# Side-chain replacements in a nanobody against a VapC family toxin

The surface covered by this nanobody is formed by two helical regions and the neighbouring strand and loop residues. It is rich in acidic side chains, with a hydrophobic patch among them and a lysine to one side. It belongs to the target, a bacterial VapC family toxin from a type II toxin-antitoxin system.

Target sequence: MSSYLLDSDVIISFLRGEDKTINLLEDLEKIAGVPATSPICIAEVQAGVKPGEEERTNNFLDSLKIYVLDRKIANKAGEYIREYKRKGVTLLLPDALIAATCTINNIPLATYNTKHYPMPEIKFVQSFLK

Starting nanobody: EVQLVESGGGLVQAGGSLRLFCAASGFAASRYGIAWLRQAPGKRREWVATIMVSGNTKYADSVKDRFTISRDNAKNTVSLQMNSLKPEDTAIYFCARLRPLGLFDSVSSATYWGQGTQVTVSS

In the starting design, the binder's first complementarity-determining region (CDR1) lies against target V34 and K65. CDR2 gathers around target D62, while CDR3 reaches target E26 and E29 and the hydrophobic patch of F14, L25 and F60.

All structures and binding outcomes described here come from computational prediction, not from measurement. Each variant is compared with its parent, the best design up to that point, and residues are numbered sequentially along each chain rather than by an antibody scheme.

## G33N

Replacing G33 in CDR1 with asparagine is predicted to weaken binding greatly. The glycine has no steady contact with the target, and the variant cannot be placed reliably on the toxin, so contacts offer no explanation. The starting design remains the parent.

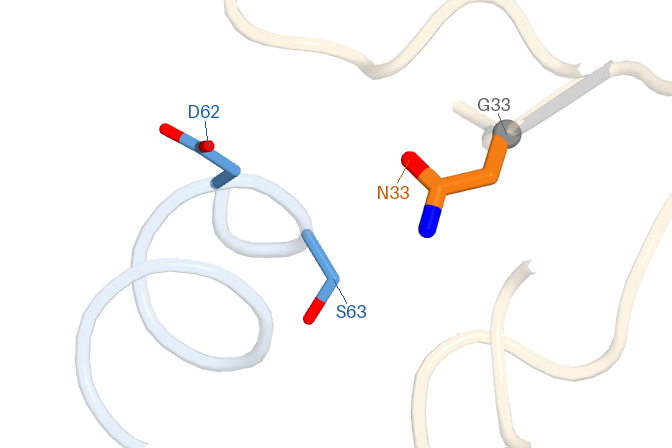
G33N overlaid on the parent's pose near target D62 and S63, with the old residue in gray, the new side chain in orange and target residues in blue. Dashes in these pictures mark polar contacts in a single prediction; only those that persist from model to model count as bonds in the text.

## F104P

The CDR3 replacement F104P is predicted to be advantageous. Proline rests against target N59, as phenylalanine does, while binder K58 exchanges its hydrogen bond to N59 for a salt bridge with target E55. Because proline restricts the backbone, it may steady the loop in a useful shape, although the shift at K58 could also contribute. F104P is carried forward.

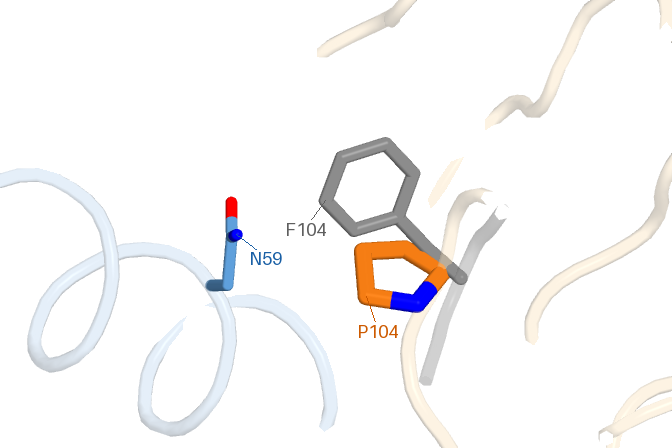
F104P beside target N59.

## S54Q

In CDR2, S54Q is predicted to be severely damaging. The parent's serine fits closely against target D62, with hydrogen bonding both from its side chain and between the backbones. The variant has no dependable modelled pose. Glutamine can also form hydrogen bonds, but it is probably too long for this close approach, and S54 stays.

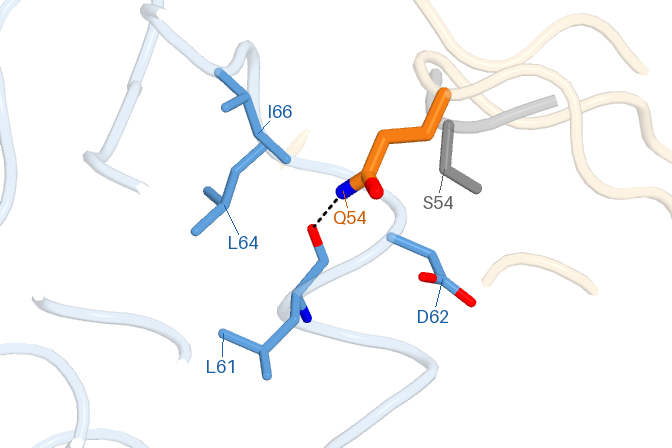
S54Q with target L61, D62, L64 and I66.

## G33N on the F104P parent

Made in a parent that carries P104, G33N is predicted to strengthen binding greatly. Where glycine offers no steady contact, asparagine lies against target S63 and hydrogen-bonds to it. Binder M52 gains contact with target N59, and the backbone of binder P100 gives up its hydrogen bond to S63.

The two G33N variants differ only at position 104, so the value of this replacement depends on its background. Perhaps P104 settles CDR3 in a way that accommodates the asparagine. The parent now carries G33N+F104P.

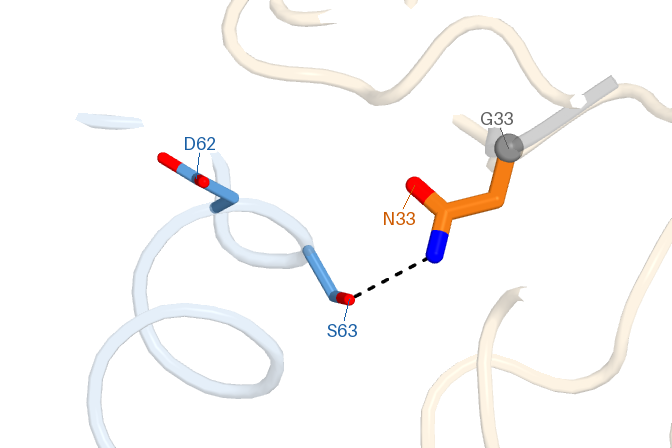
G33N with target D62 and S63.

## N33S

Predicted binding weakens with N33S. Serine only grazes target S63, and the accompanying changes reverse: binder P100 recovers its backbone hydrogen bond to S63, and M52 loses contact with target N59. A polar group alone seems insufficient here without the reach of asparagine, which is retained.

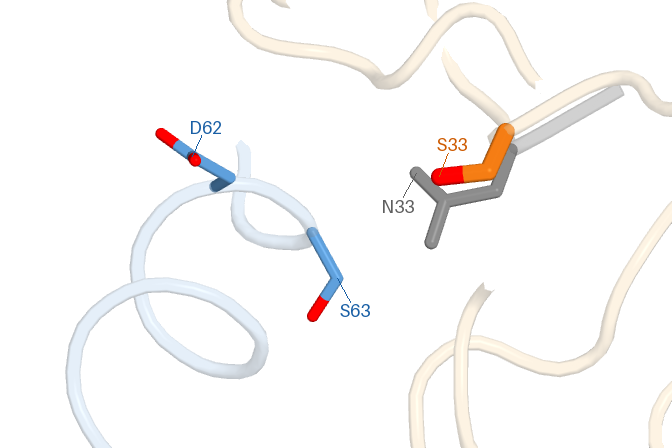
N33S near target D62 and S63.

## R99K

The CDR3 replacement R99K is predicted to weaken binding sharply. Arginine forms salt bridges with target E26 and E29 and lies along E29, whereas the lysine variant yields no trustworthy pose. Both residues are positive, so the likely difference is arginine's broad guanidinium group, which is better shaped to span neighbouring carboxylates. The parent keeps R99.

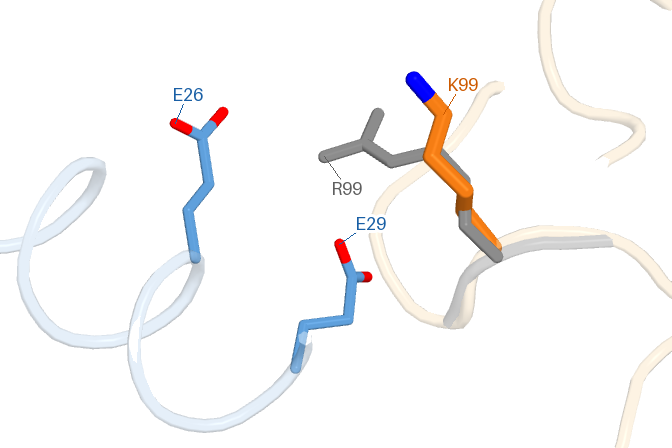
R99K overlaid on the parent's pose, with target E26 and E29.

## K58S

A large loss of binding is predicted for K58S in CDR2. In the current parent, the lysine makes a salt bridge with target E55 and a hydrogen bond to N59. The variant's placement is uncertain, but a short, neutral serine would presumably be unable to reproduce these interactions. It is not adopted.

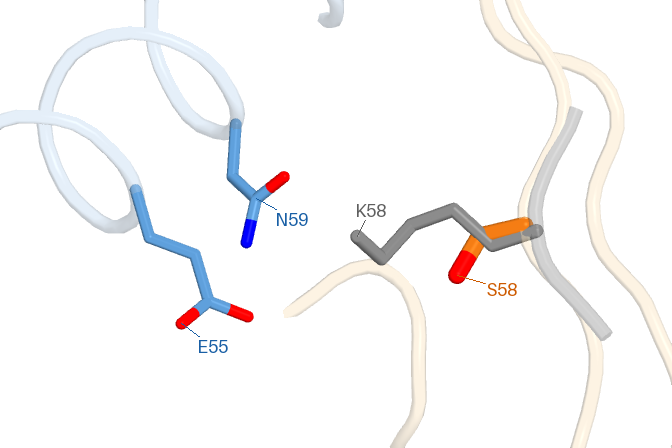
K58S with target E55 and N59.

## P100K

Introducing P100K into CDR3 is predicted to be highly damaging. The parent's proline sits against target E29 and P35, and no reliable complex emerges with lysine. An added positive charge might seem suited to an acidic surface, but the compact ring and constrained backbone may matter more. P100 remains.

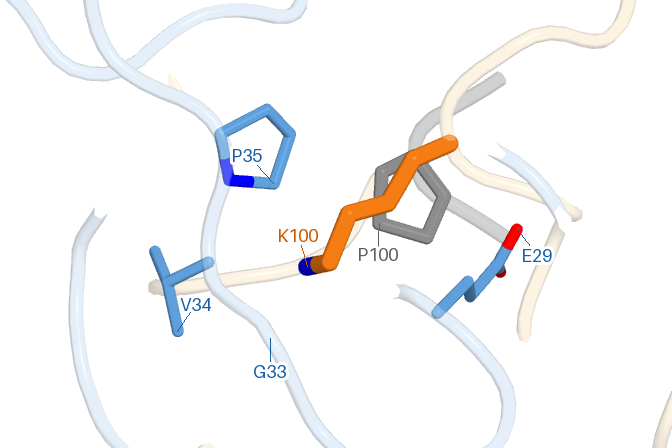
P100K beside target E29, G33, V34 and P35.

## K58Y

With K58Y, binding is predicted to become much weaker. Tyrosine hydrogen-bonds to target N59 and D62, but the salt bridge to E55 disappears, and binder V53 loses contact with target L64. Together with K58S, this suggests that the position needs a long, positive side chain, for which hydrogen bonding alone is no substitute. The parent is unchanged.

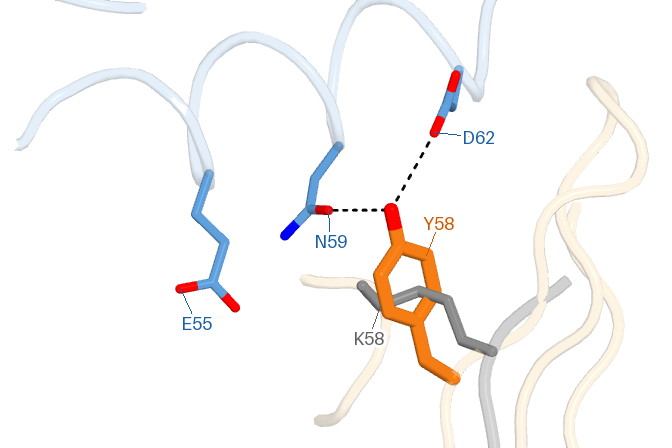
K58Y with target E55, N59 and D62.

## R31D

The charge reversal R31D in CDR1 is predicted to strengthen binding. Arginine lies against target K65, bringing like charges together. Aspartate instead forms a salt bridge with K65 and touches target V34, and binder Y32 regains the V34 contact seen in the starting design. Turning repulsion into attraction is the probable source of the gain: even on a largely acidic surface, the nearest charge matters. The parent becomes R31D+G33N+F104P.

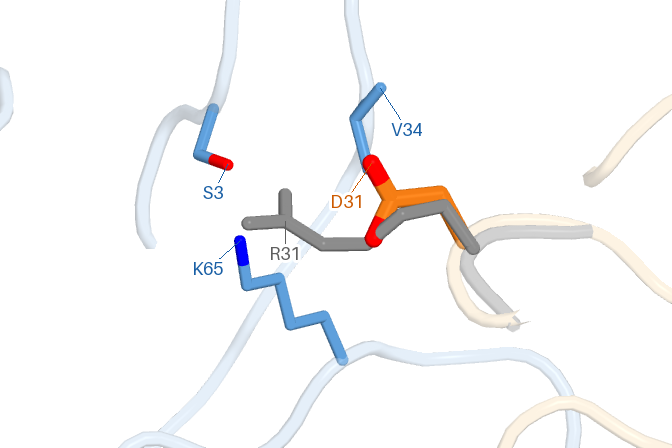
R31D with target S3, V34 and K65.

## P100R

P100R is predicted to be damaging. Arginine preserves the contacts with target E29 and P35, and adds hydrogen bonds from its own backbone to E29 and from its side chain to the backbone of target G33. Elsewhere, however, binder D31 loses its salt bridge to K65, Y32 its contact with V34, and R99 its salt bridge to E26. As with P100K, removing proline may disturb how the loops sit on the target. Proline is kept.

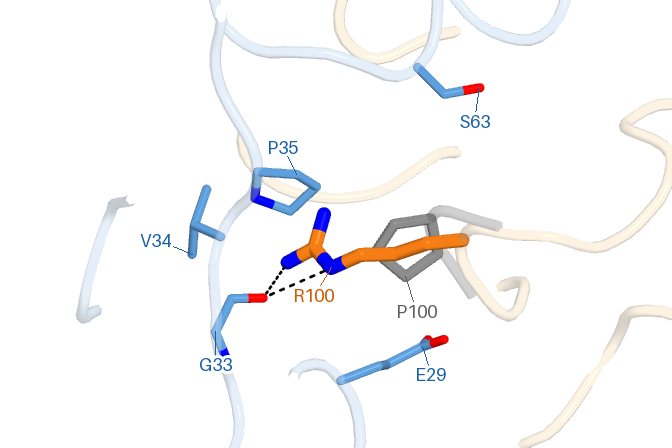
P100R among target E29, G33, V34, P35 and S63.

## L101W

In CDR3, L101W is predicted to weaken binding. Leucine nestles among target F14, L25, E26, E29 and F60, and its backbone hydrogen-bonds to E29. Tryptophan touches all of these, reaches target L6 and P35, and forms side-chain hydrogen bonds to E29 and the backbone of L25. The bond from the binder's backbone to E29 is absent, however, possibly because the bulky ring displaces the loop. Wider contact does not ensure a better fit, and L101 stays.

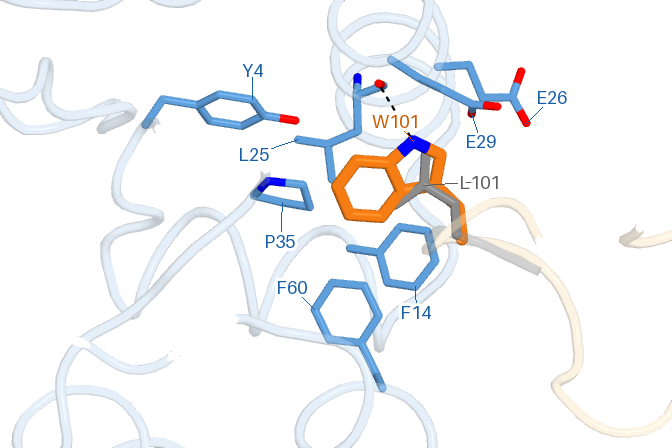
L101W among target Y4, F14, L25, E26, E29, P35 and F60.

## N56A

The CDR2 replacement N56A is predicted to be tolerated, with binding essentially unchanged. Asparagine rests against target D62 and hydrogen-bonds to it, whereas alanine scarcely reaches it. That bond appears dispensable, perhaps because binder V53 and S54 still hold D62. With no clear gain, the variant does not replace the parent.

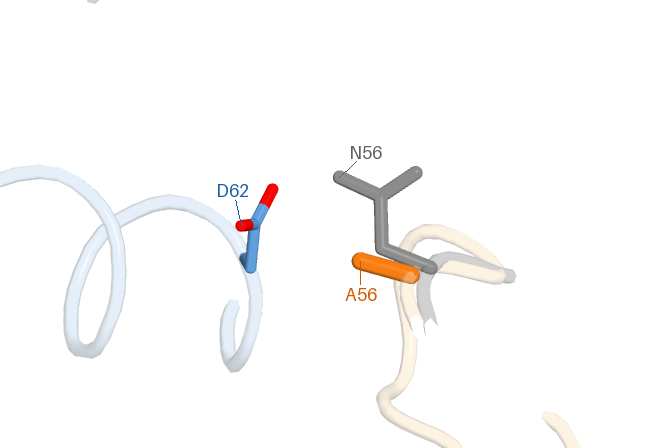
N56A beside target D62.

## M52D

Binding is predicted to weaken greatly with M52D in CDR2. Methionine lies across target N59 and D62. Aspartate still touches D62 but sets one negative charge beside another. Binder S54 loses its side-chain hydrogen bond to D62, N56 its packing against D62, and R99 its packing against target E29. Repulsion plausibly unsettles the whole group around D62, and M52 is retained.

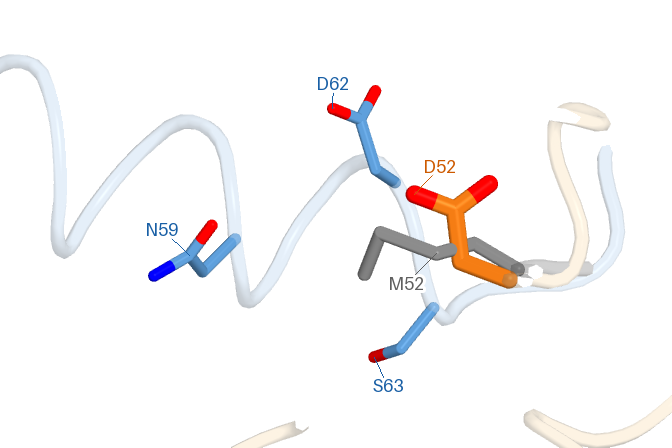
M52D with target N59, D62 and S63.

## L101P

The replacement L101P is predicted to be damaging. Of leucine's partners on the target, proline keeps only F14 and E26. It has no backbone NH to donate a hydrogen bond to target E29, and binder R99 also loses its salt bridge to that residue. Either the reduced packing or the looser hold on E29 could be responsible. The parent stands.

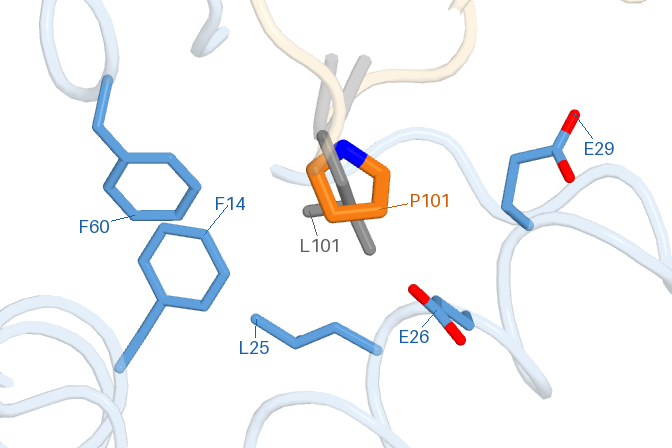
L101P with target F14, L25, E26, E29 and F60.

## L101H

Weaker binding is predicted for L101H. Histidine touches target F14, L25, P35 and F60, but lacks leucine's contacts with E26 and E29, including the backbone hydrogen bond. Covering the hydrophobic patch is apparently not enough, and the replacement is not carried forward.

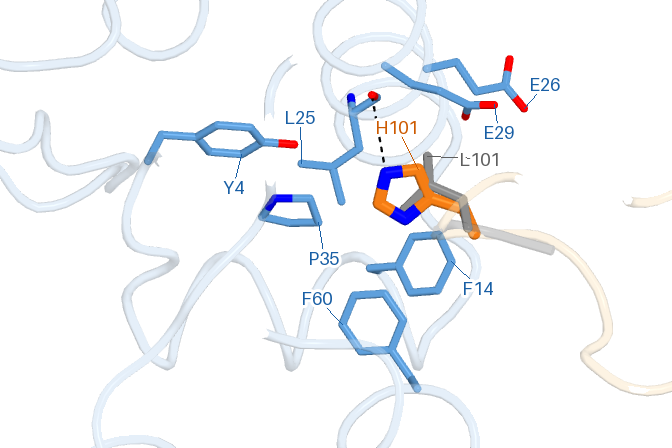
L101H among target Y4, F14, L25, E26, E29, P35 and F60.

## L101S

L101S is predicted to be tolerated, leaving binding about level with the parent's. Serine packs only against target F14, but it keeps the backbone hydrogen bond to E29 and also bonds to E29 through its hydroxyl. Binder R99 loses its packing and salt bridge with E29, and D31 its salt bridge with target K65, so the contacts do not fully explain the neutral outcome.

Still, leucine and serine share the backbone bond that tryptophan, proline and histidine all lack. This suggests that the bond matters more than the extent of hydrophobic contact. The parent keeps L101.

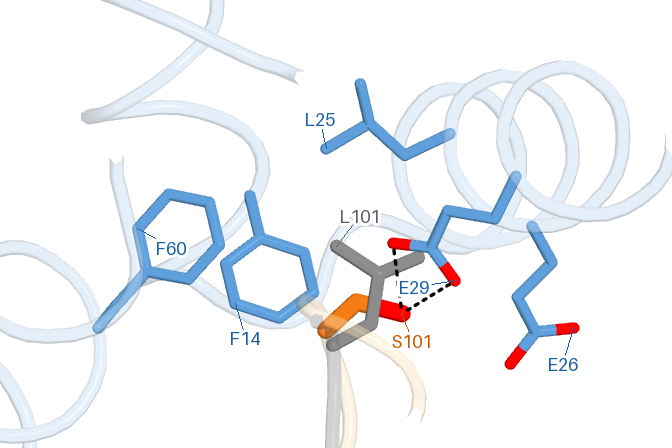
L101S with target F14, L25, E26, E29 and F60.

## R31D+G33N+F104P

The best design of the series carries R31D+G33N+F104P. It is predicted to bind much more strongly than the starting nanobody, and its interface is modelled with confidence.

Final nanobody: EVQLVESGGGLVQAGGSLRLFCAASGFAASDYNIAWLRQAPGKRREWVATIMVSGNTKYADSVKDRFTISRDNAKNTVSLQMNSLKPEDTAIYFCARLRPLGLPDSVSSATYWGQGTQVTVSS

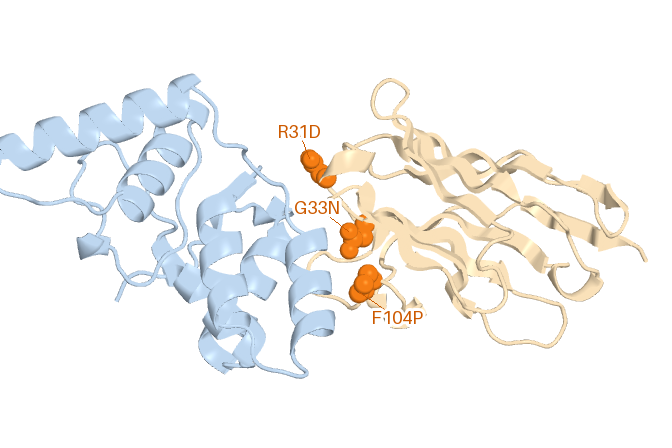
The whole final complex, with the target in pale blue, the binder in pale orange and the side chains that differ from the start as orange spheres.

## What this target wants from a binder

In CDR1, the predictions favor aspartate at position 31, opposite target K65, and asparagine at 33 to reach target S63. The asparagine is favored with proline at 104, but strongly disfavored with phenylalanine there.

In CDR2, they favor an uncharged methionine at 52 and a small serine at 54, with the backbones of V53 and S54 bonded to that of target D62. Lysine is preferred at 58, where it hydrogen-bonds to target N59, although its salt bridge to E55 appears in only some models and is absent from the final one. Position 56 accepts alanine.

In CDR3, they favor arginine at 99 to span target E26 and E29, prolines at 100 and 104, and a residue at 101 that preserves the backbone hydrogen bond to E29, as leucine and serine do.

The predictions argue against like charges beside target D62 or K65, a longer side chain at 54, long basic residues at 100, and the ring-containing side chains tried at 101. They also give little reward to new contacts that come at the expense of established salt bridges.